# Tuning a minibinder against a phage head completion protein

The target is a phage head completion protein from Bacilli.

Target sequence: MRTWIVFFKYKPIEGPEPGEEEEEELFGCWAKVDQVWSKDVELAKSNGTLTDVTITIRDPQGDYYPSNKDHITISAPQYQNVTFNVKHIQPDMQNKDFIKVIAEVMS

Starting binder: DESEAEVFVKQVIGMIKWIFKIAKKMKSKKNPGDKAKAIIIILEDFLDILDDDDDDDEDSKEIKKIAKDIIKILKKILKKISQ

The predicted pose of the binder on its target:
Amino acid sequence: MRTWIVFFKYKPIEGPEPGEEEEEELFGCWAKVDQVWSKDVELAKSNGTLTDVTITIRDPQGDYYPSNKDHITISAPQYQNVTFNVKHIQPDMQNKDFIKVIAEVMS
Amino acid sequence: DESEAEVFVKQVIGMIKWIFKIAKKMKSKKNPGDKAKAIIIILEDFLDILDDDDDDDEDSKEIKKIAKDIIKILKKILKKISQ
């Protein structure tokens, strides 16, 4: 199953007003999004806590490399108003054409 | 509150917006082959998504044909650049 995602960063808007920011889109792609599973996931859901997501994408091969300063939007109904922070990036040990991005909900 | 079809349309719009951003960068003549390859990859993944859907209605078939035609054009451009 594949989902459209966008990596972005915040950048200041040029002008005299302080604190204004806009999103700069860094990279867009189809991705596989998996919720990080644990044996206690049902308990976490009953407590209203969210777990991290694991995002699998094709290795961008130098056009872009995700950074732990980057953010993600995921085009899926359950994430419609949710922004993620990139936590970790690692190679996919089973398929070297892909990388895995671990992301958490931005508080 | 959104149907699966409405969500899918939003995803396709996101893909199309990003493809246009890549195509705009091709105007600079800097690495146009790399830009064409990037678009081909996005469209091939989109075709795989459509092929995994068991719905073979006429709209799905038309969308697949459009994507395949764009890929063919981009591959012809790549071949011409590499010569």

All structures and binding effects here are computed, not measured.

## 1. Positions 7, 42 and 49

Changing the binder's valine 7 to phenylalanine, isoleucine 42 to leucine and isoleucine 49 to phenylalanine reduces predicted binding. Phe7 reaches beyond target Pro77 to Ala76 and Gln80, while Leu42 and Phe49 keep the old partners. Binder Gln11 trades its hydrogen bond to the target's Trp4 backbone for one to Thr3. The added bulk may disturb the fit, so the starting binder remains the parent, the design that later changes build on.

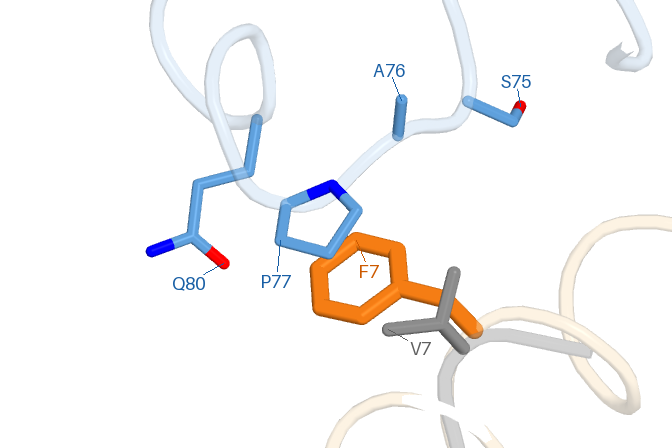
Valine 7 to phenylalanine near target Ala76, Pro77 and Gln80, with the old side chain gray, the new one orange and target residues blue. Only one of the repeated predictions is pictured each time, with dashes for its possible hydrogen bonds; the text counts only contacts that most of the models share.

## 2. Positions 2, 7 and 18

With glutamate 2 to alanine, valine 7 to serine and tryptophan 18 to phenylalanine, predicted binding is essentially unchanged. Position 2 stays off the interface, and Ser7 still meets target Pro77. Phe18 loses target Leu26 but covers Trp4, Glu25, Phe27 and Gly28, so a smaller ring seems adequate. The parent stays.

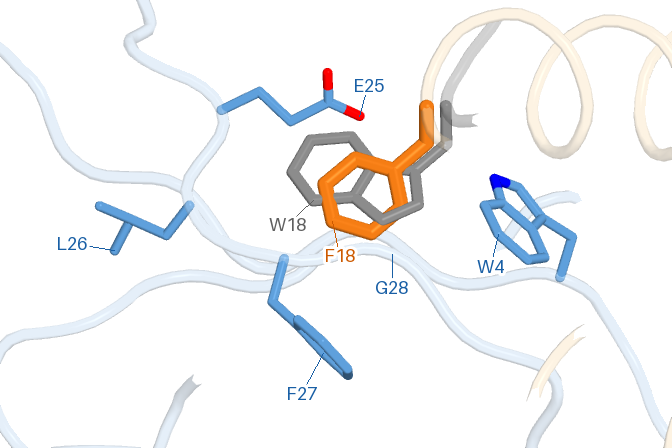
Tryptophan 18 to phenylalanine beside target Trp4 and Glu25 through Gly28.

## 3. Positions 11, 15 and 42

This design combines glutamine 11 to arginine, methionine 15 to leucine and isoleucine 42 to alanine, and it ranks far lower. All three original side chains, from helices 1 and 2, touch target Trp4, and none of the replacements does. The binder shifts, and its Trp18 loses target Glu25 through Phe27. Dismantling the cluster around Trp4 is the likely cost, though no one change can be blamed.

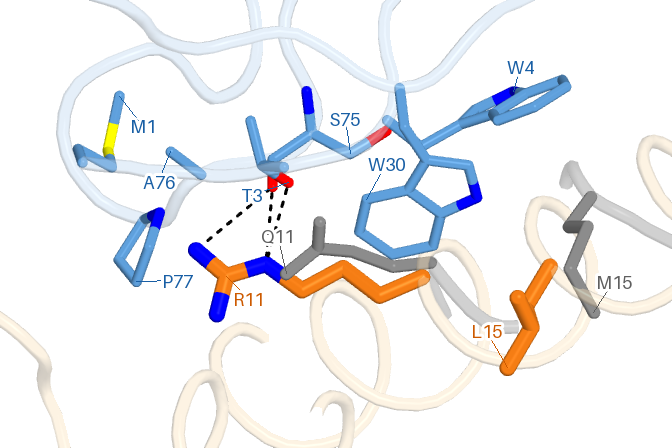
Glutamine 11 to arginine and methionine 15 to leucine near target Thr3, Trp4, Trp30 and Ser75.

## 4. Positions 15, 18 and 42

Methionine 15 to isoleucine, tryptophan 18 to threonine and isoleucine 42 to valine are together predicted to be strongly deleterious. No reliable binding arrangement emerges. In the parent all three lie against target Trp4, and shorter, beta-branched replacements probably cannot enclose its ring.

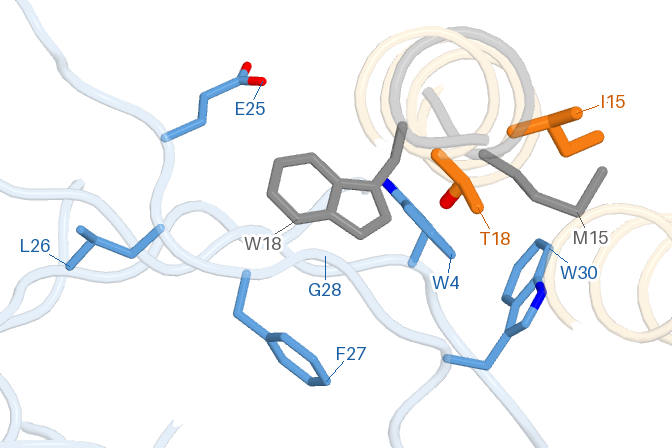
Tryptophan 18 to threonine and methionine 15 to isoleucine, overlaid on the parent's pose near target Trp4, Phe27 and Trp30.

## 5. Position 15

Methionine 15 to aspartate, on its own, is expected to hurt badly, and the binder can no longer be placed with confidence. The parent's Met15 lies against both Trp4 and Trp30 of the target. Aspartate would remove that flexible hydrophobic contact and put a charge where it is costly to bury.

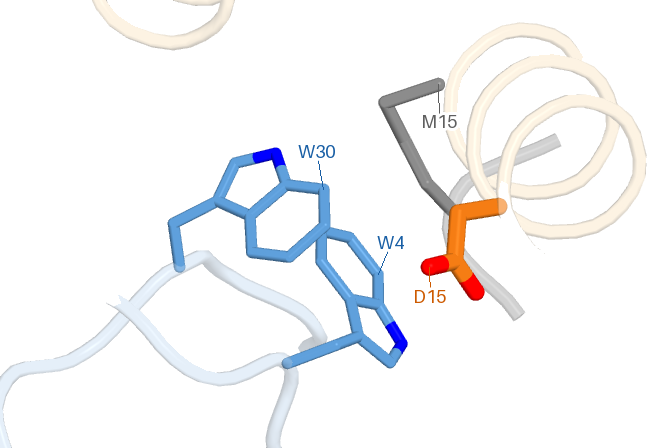
Methionine 15 to aspartate, overlaid on the parent's pose beside target Trp4 and Trp30.

## 6. Positions 15, 41 and 49

Predicted binding falls sharply with methionine 15 to leucine, isoleucine 41 to tryptophan and isoleucine 49 to tyrosine. The complex is too uncertain to read new contacts from. In the parent, Ile41 only grazes target Arg58, and Ile49 rests against Arg2 and Trp30. Large rings might crowd those sites, but Leu15, shared with design 3, is also a suspect.

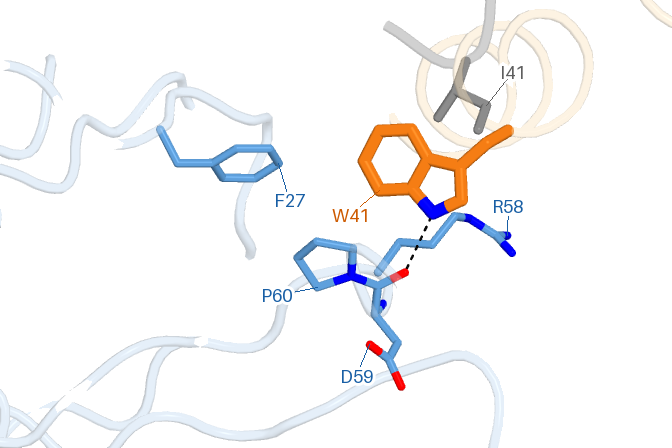
Isoleucine 41 to tryptophan near target Phe27, Arg58, Asp59 and Pro60.

## 7. Position 45

The single change aspartate 45 to tyrosine ranks far lower and leaves no dependable model of the complex. The parent's Asp45, on helix 2, forms salt bridges with target Arg2 and Arg58 while touching Trp30. A bulky, neutral ring cannot supply that charge pairing, which probably explains the loss.

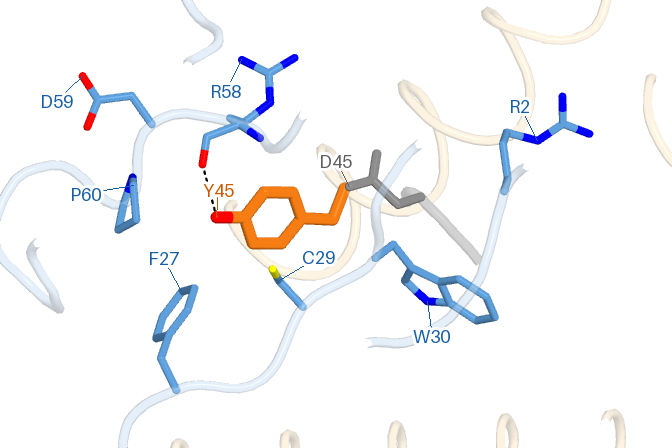
Aspartate 45 to tyrosine near target Arg2, Trp30 and Arg58.

## 8. Position 14

Glycine 14 to tyrosine is predicted to be neutral. Gly14, on helix 1, just brushes target Trp4, whereas tyrosine lies against both Trp4 and Ser75. There appears to be room here, but filling it earns little, and the parent keeps glycine.

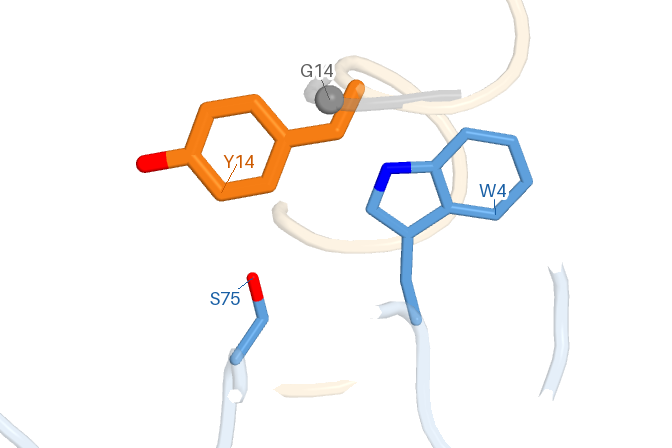
Glycine 14 to tyrosine beside target Trp4 and Ser75.

## 9. Positions 18, 46 and 49

Tryptophan 18 to lysine, phenylalanine 46 to leucine and isoleucine 49 to threonine greatly reduce predicted binding, with no trustworthy placement of the binder. The parent's Trp18 covers target Trp4 and the strand around Phe27, while Phe46 and Ile49 cover Trp30. The changes plausibly strip hydrophobic cover from both target tryptophans at once.

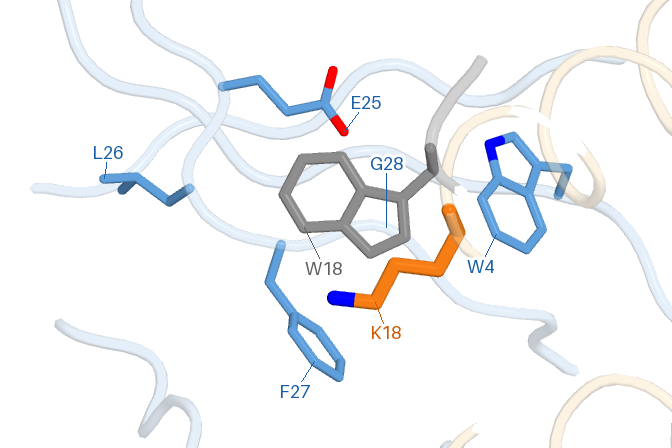
Tryptophan 18 to lysine near target Trp4 and Glu25 through Gly28.

## 10. Position 42

Isoleucine 42 to asparagine improves predicted binding. Isoleucine offers only a nonpolar contact with target Trp4. Asn42 keeps that contact, adds Cys29 and hydrogen bonds to the backbone of Gly28, while its own backbone bonds to target Trp30. Satisfying polar groups along this strand apparently outweighs binder Trp18 losing touch with target Glu25 through Phe27. This design becomes the parent.

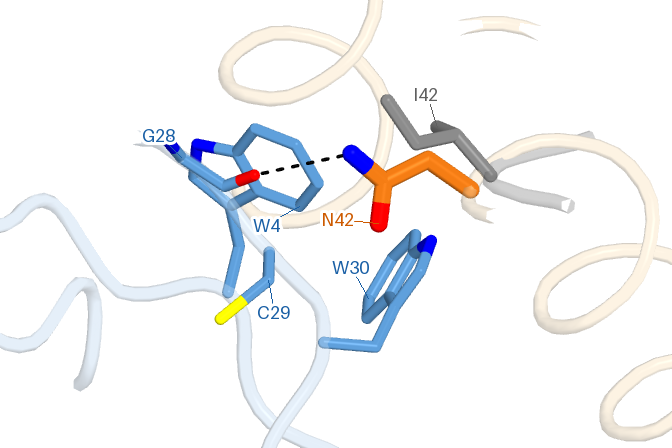
Isoleucine 42 to asparagine among target Trp4, Gly28, Cys29 and Trp30.

## 11. Positions 7, 22 and 46

Valine 7 to serine, isoleucine 22 to glutamine and phenylalanine 46 to tyrosine leave the ranking about level. Ser7 and Tyr46 keep target Pro77 and Trp30, respectively, and Gln22 finds no lasting partner. Binder Trp18 regains target Phe27 and binder Lys35 pairs with target Asp63, while binder Gly14 loses a backbone hydrogen bond to Trp4. These changes are not carried forward.

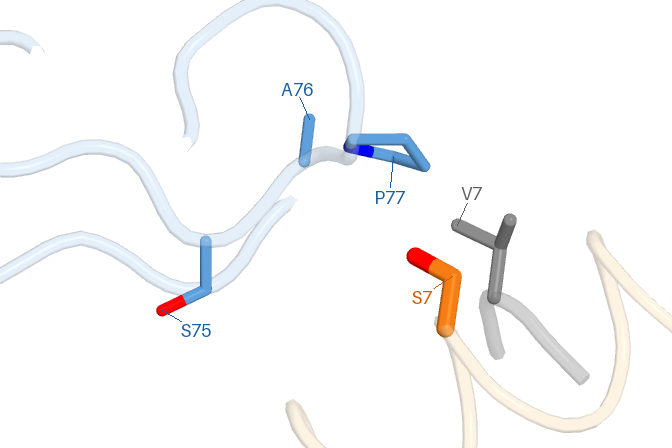
Valine 7 to serine near target Ser75, Ala76 and Pro77.

## 12. Positions 21, 22 and 23

Lysine 21 to arginine, isoleucine 22 to glutamine and alanine 23 to valine are together expected to help. Arg21 keeps the salt bridge to target Glu25, Gln22 only skims that residue, and Val23 stays clear of the target. The binder's Trp18 and Lys35 gain target Phe27 and Asp63, but they also do so in the neutral design 11, so the contacts do not clearly explain the improvement. All three changes pass into the new parent.

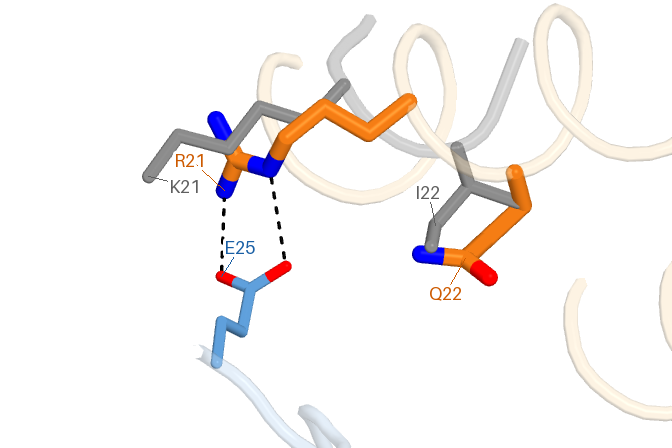
Lysine 21 to arginine and isoleucine 22 to glutamine beside target Glu25.

## 13. Position 14

Predicted binding holds steady with glycine 14 to lysine. Where glycine hardly reaches the target, lysine lies along Trp4 and hydrogen bonds to Ser75. As with tyrosine, the extra contact brings no clear gain, perhaps because this site is at the rim of the interface. Glycine stays.

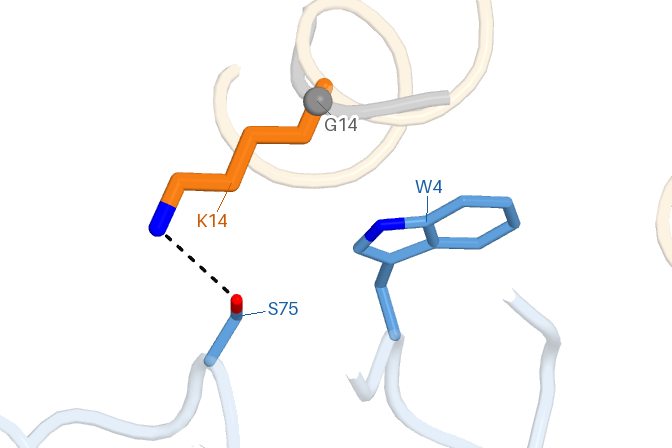
Glycine 14 to lysine beside target Trp4 and Ser75.

## 14. Positions 18, 41 and 73

Tryptophan 18 to phenylalanine, isoleucine 41 to threonine and isoleucine 73 to threonine rank about even with the parent, which is retained. Phe18 preserves the contacts with target Trp4, Phe27 and Gly28, again suggesting that either ring serves. Thr41 still meets target Arg58, and position 73, on helix 3, is away from the interface.

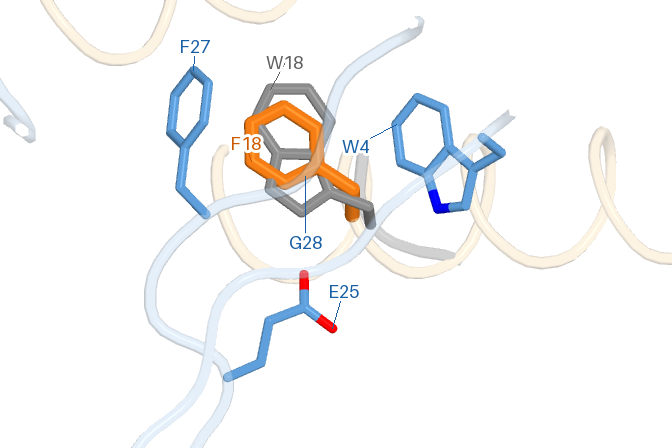
Tryptophan 18 to phenylalanine near target Trp4, Glu25, Phe27 and Gly28.

## 15. Positions 7, 35 and 45

The combination of valine 7 to proline, lysine 35 to leucine and aspartate 45 to arginine is predicted to be deleterious. Leu35 gives up the salt bridge to target Asp63, and Arg45 puts a positive charge beside target Arg58, where aspartate had paired with it. Pro7 nearly loses target Pro77 and may strain helix 1. Poorer charge matching is a likely contributor, though no change is isolated.

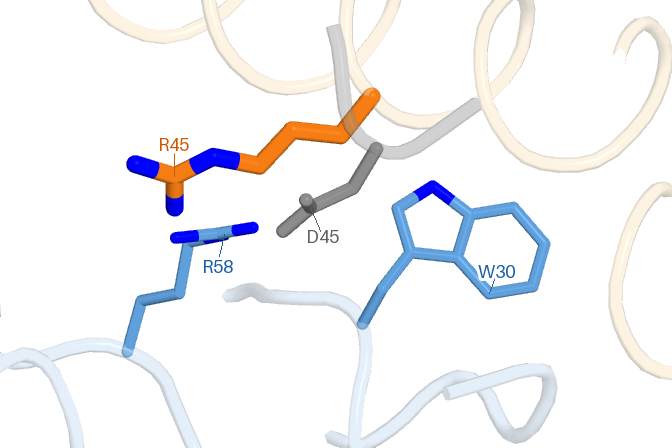
Aspartate 45 to arginine near target Trp30 and Arg58.

## 16. Positions 22, 45 and 49

Predicted binding is reduced by glutamine 22 to glutamate, aspartate 45 to glutamate and isoleucine 49 to valine. The longer Glu45 forms salt bridges with both Arg2 and Arg58 of the target, which looks favorable. However, Glu22 sits near the like charge of target Asp63, and Val49 keeps Trp30 but loses Arg2. Those costs may outweigh the added pairing, so Glu45 cannot be judged alone.

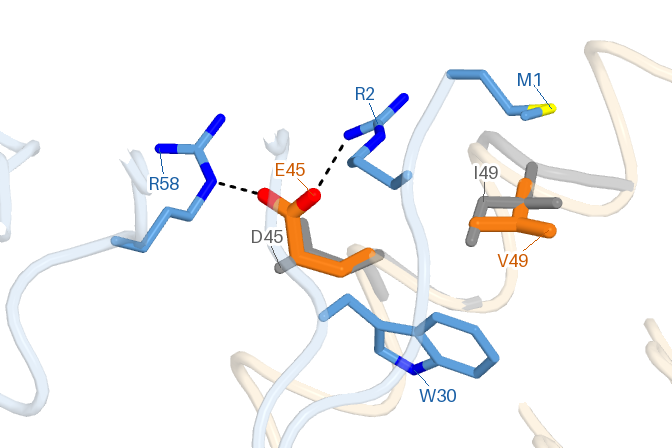
Aspartate 45 to glutamate and isoleucine 49 to valine near target Arg2, Trp30 and Arg58.

## 17. Positions 37, 42 and 70

With lysine 37 to arginine, asparagine 42 to proline and isoleucine 70 to methionine, the design ranks far lower. Pro42 still touches target Trp4, but it loses Cys29 and the hydrogen bond to Gly28, and may distort helix 2. Arg37 takes over target Asp63 from binder Lys35, and Met70 is off the interface. Given design 10, proline is the likeliest cause.

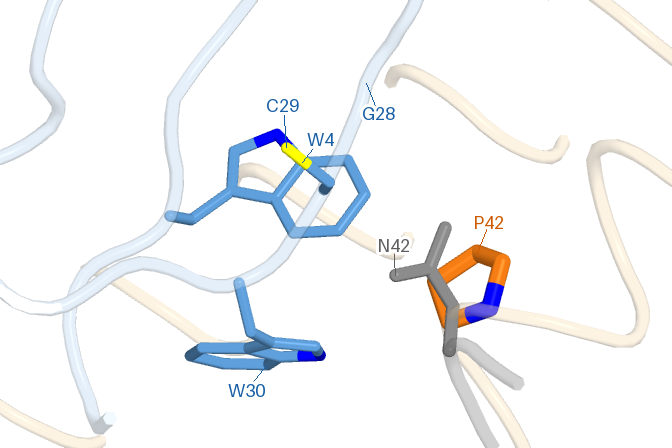
Asparagine 42 to proline among target Trp4, Gly28, Cys29 and Trp30.

## 18. Position 38

Alanine 38 to serine has no appreciable effect on predicted binding. Serine keeps the contact with target Phe27 and adds a hydrogen bond to Asp63. That bond may simply replace one with water, and the parent keeps alanine.

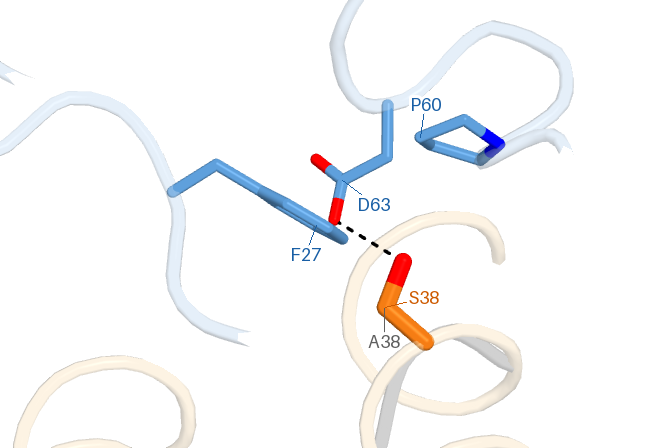
Alanine 38 to serine near target Phe27, Pro60 and Asp63.

## What this target wants from a binder

Design 12 is the best overall and ranks higher than the start. It carries lysine 21 to arginine, isoleucine 22 to glutamine, alanine 23 to valine and isoleucine 42 to asparagine.

Final binder: DESEAEVFVKQVIGMIKWIFRQVKKMKSKKNPGDKAKAIIINLEDFLDILDDDDDDDEDSKEIKKIAKDIIKILKKILKKISQ

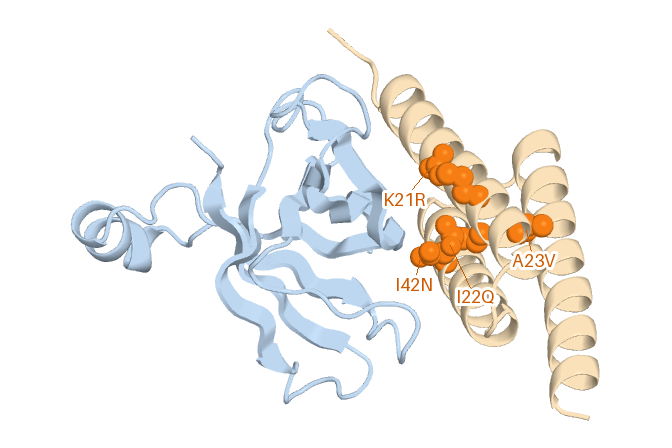
The final complex, with the target pale blue, the binder pale orange and side chains that differ from the start as orange spheres.

The predictions favor two helices enclosing the target's Trp4 and Trp30. On the binder, that means methionine at 15, an aromatic ring at 18 (tryptophan or phenylalanine), phenylalanine or tyrosine at 46, and isoleucine at 49. Within this cluster, the modelled interface uses neutral amides to reach the target's backbone: Gln11 bonds to Trp4 and Ser75, and Asn42 to Gly28. Asn42 is the only change predicted to help when tested alone.

Around that core, the predictions favor complementary charges. Binder Asp45 pairs with target Arg58, Asp53 with Arg2, Arg21 with Glu25, and Lys35 with Asp63. Binder positions 14 and 38 accept the replacements tried without predicted gain, as does position 7 with serine.

The clearest things to avoid are aspartate at 15 and tyrosine at 45. Combined changes also argue, less directly, against losing the ring at 18, proline in the binding helices, and like charges near target Arg58 or Asp63.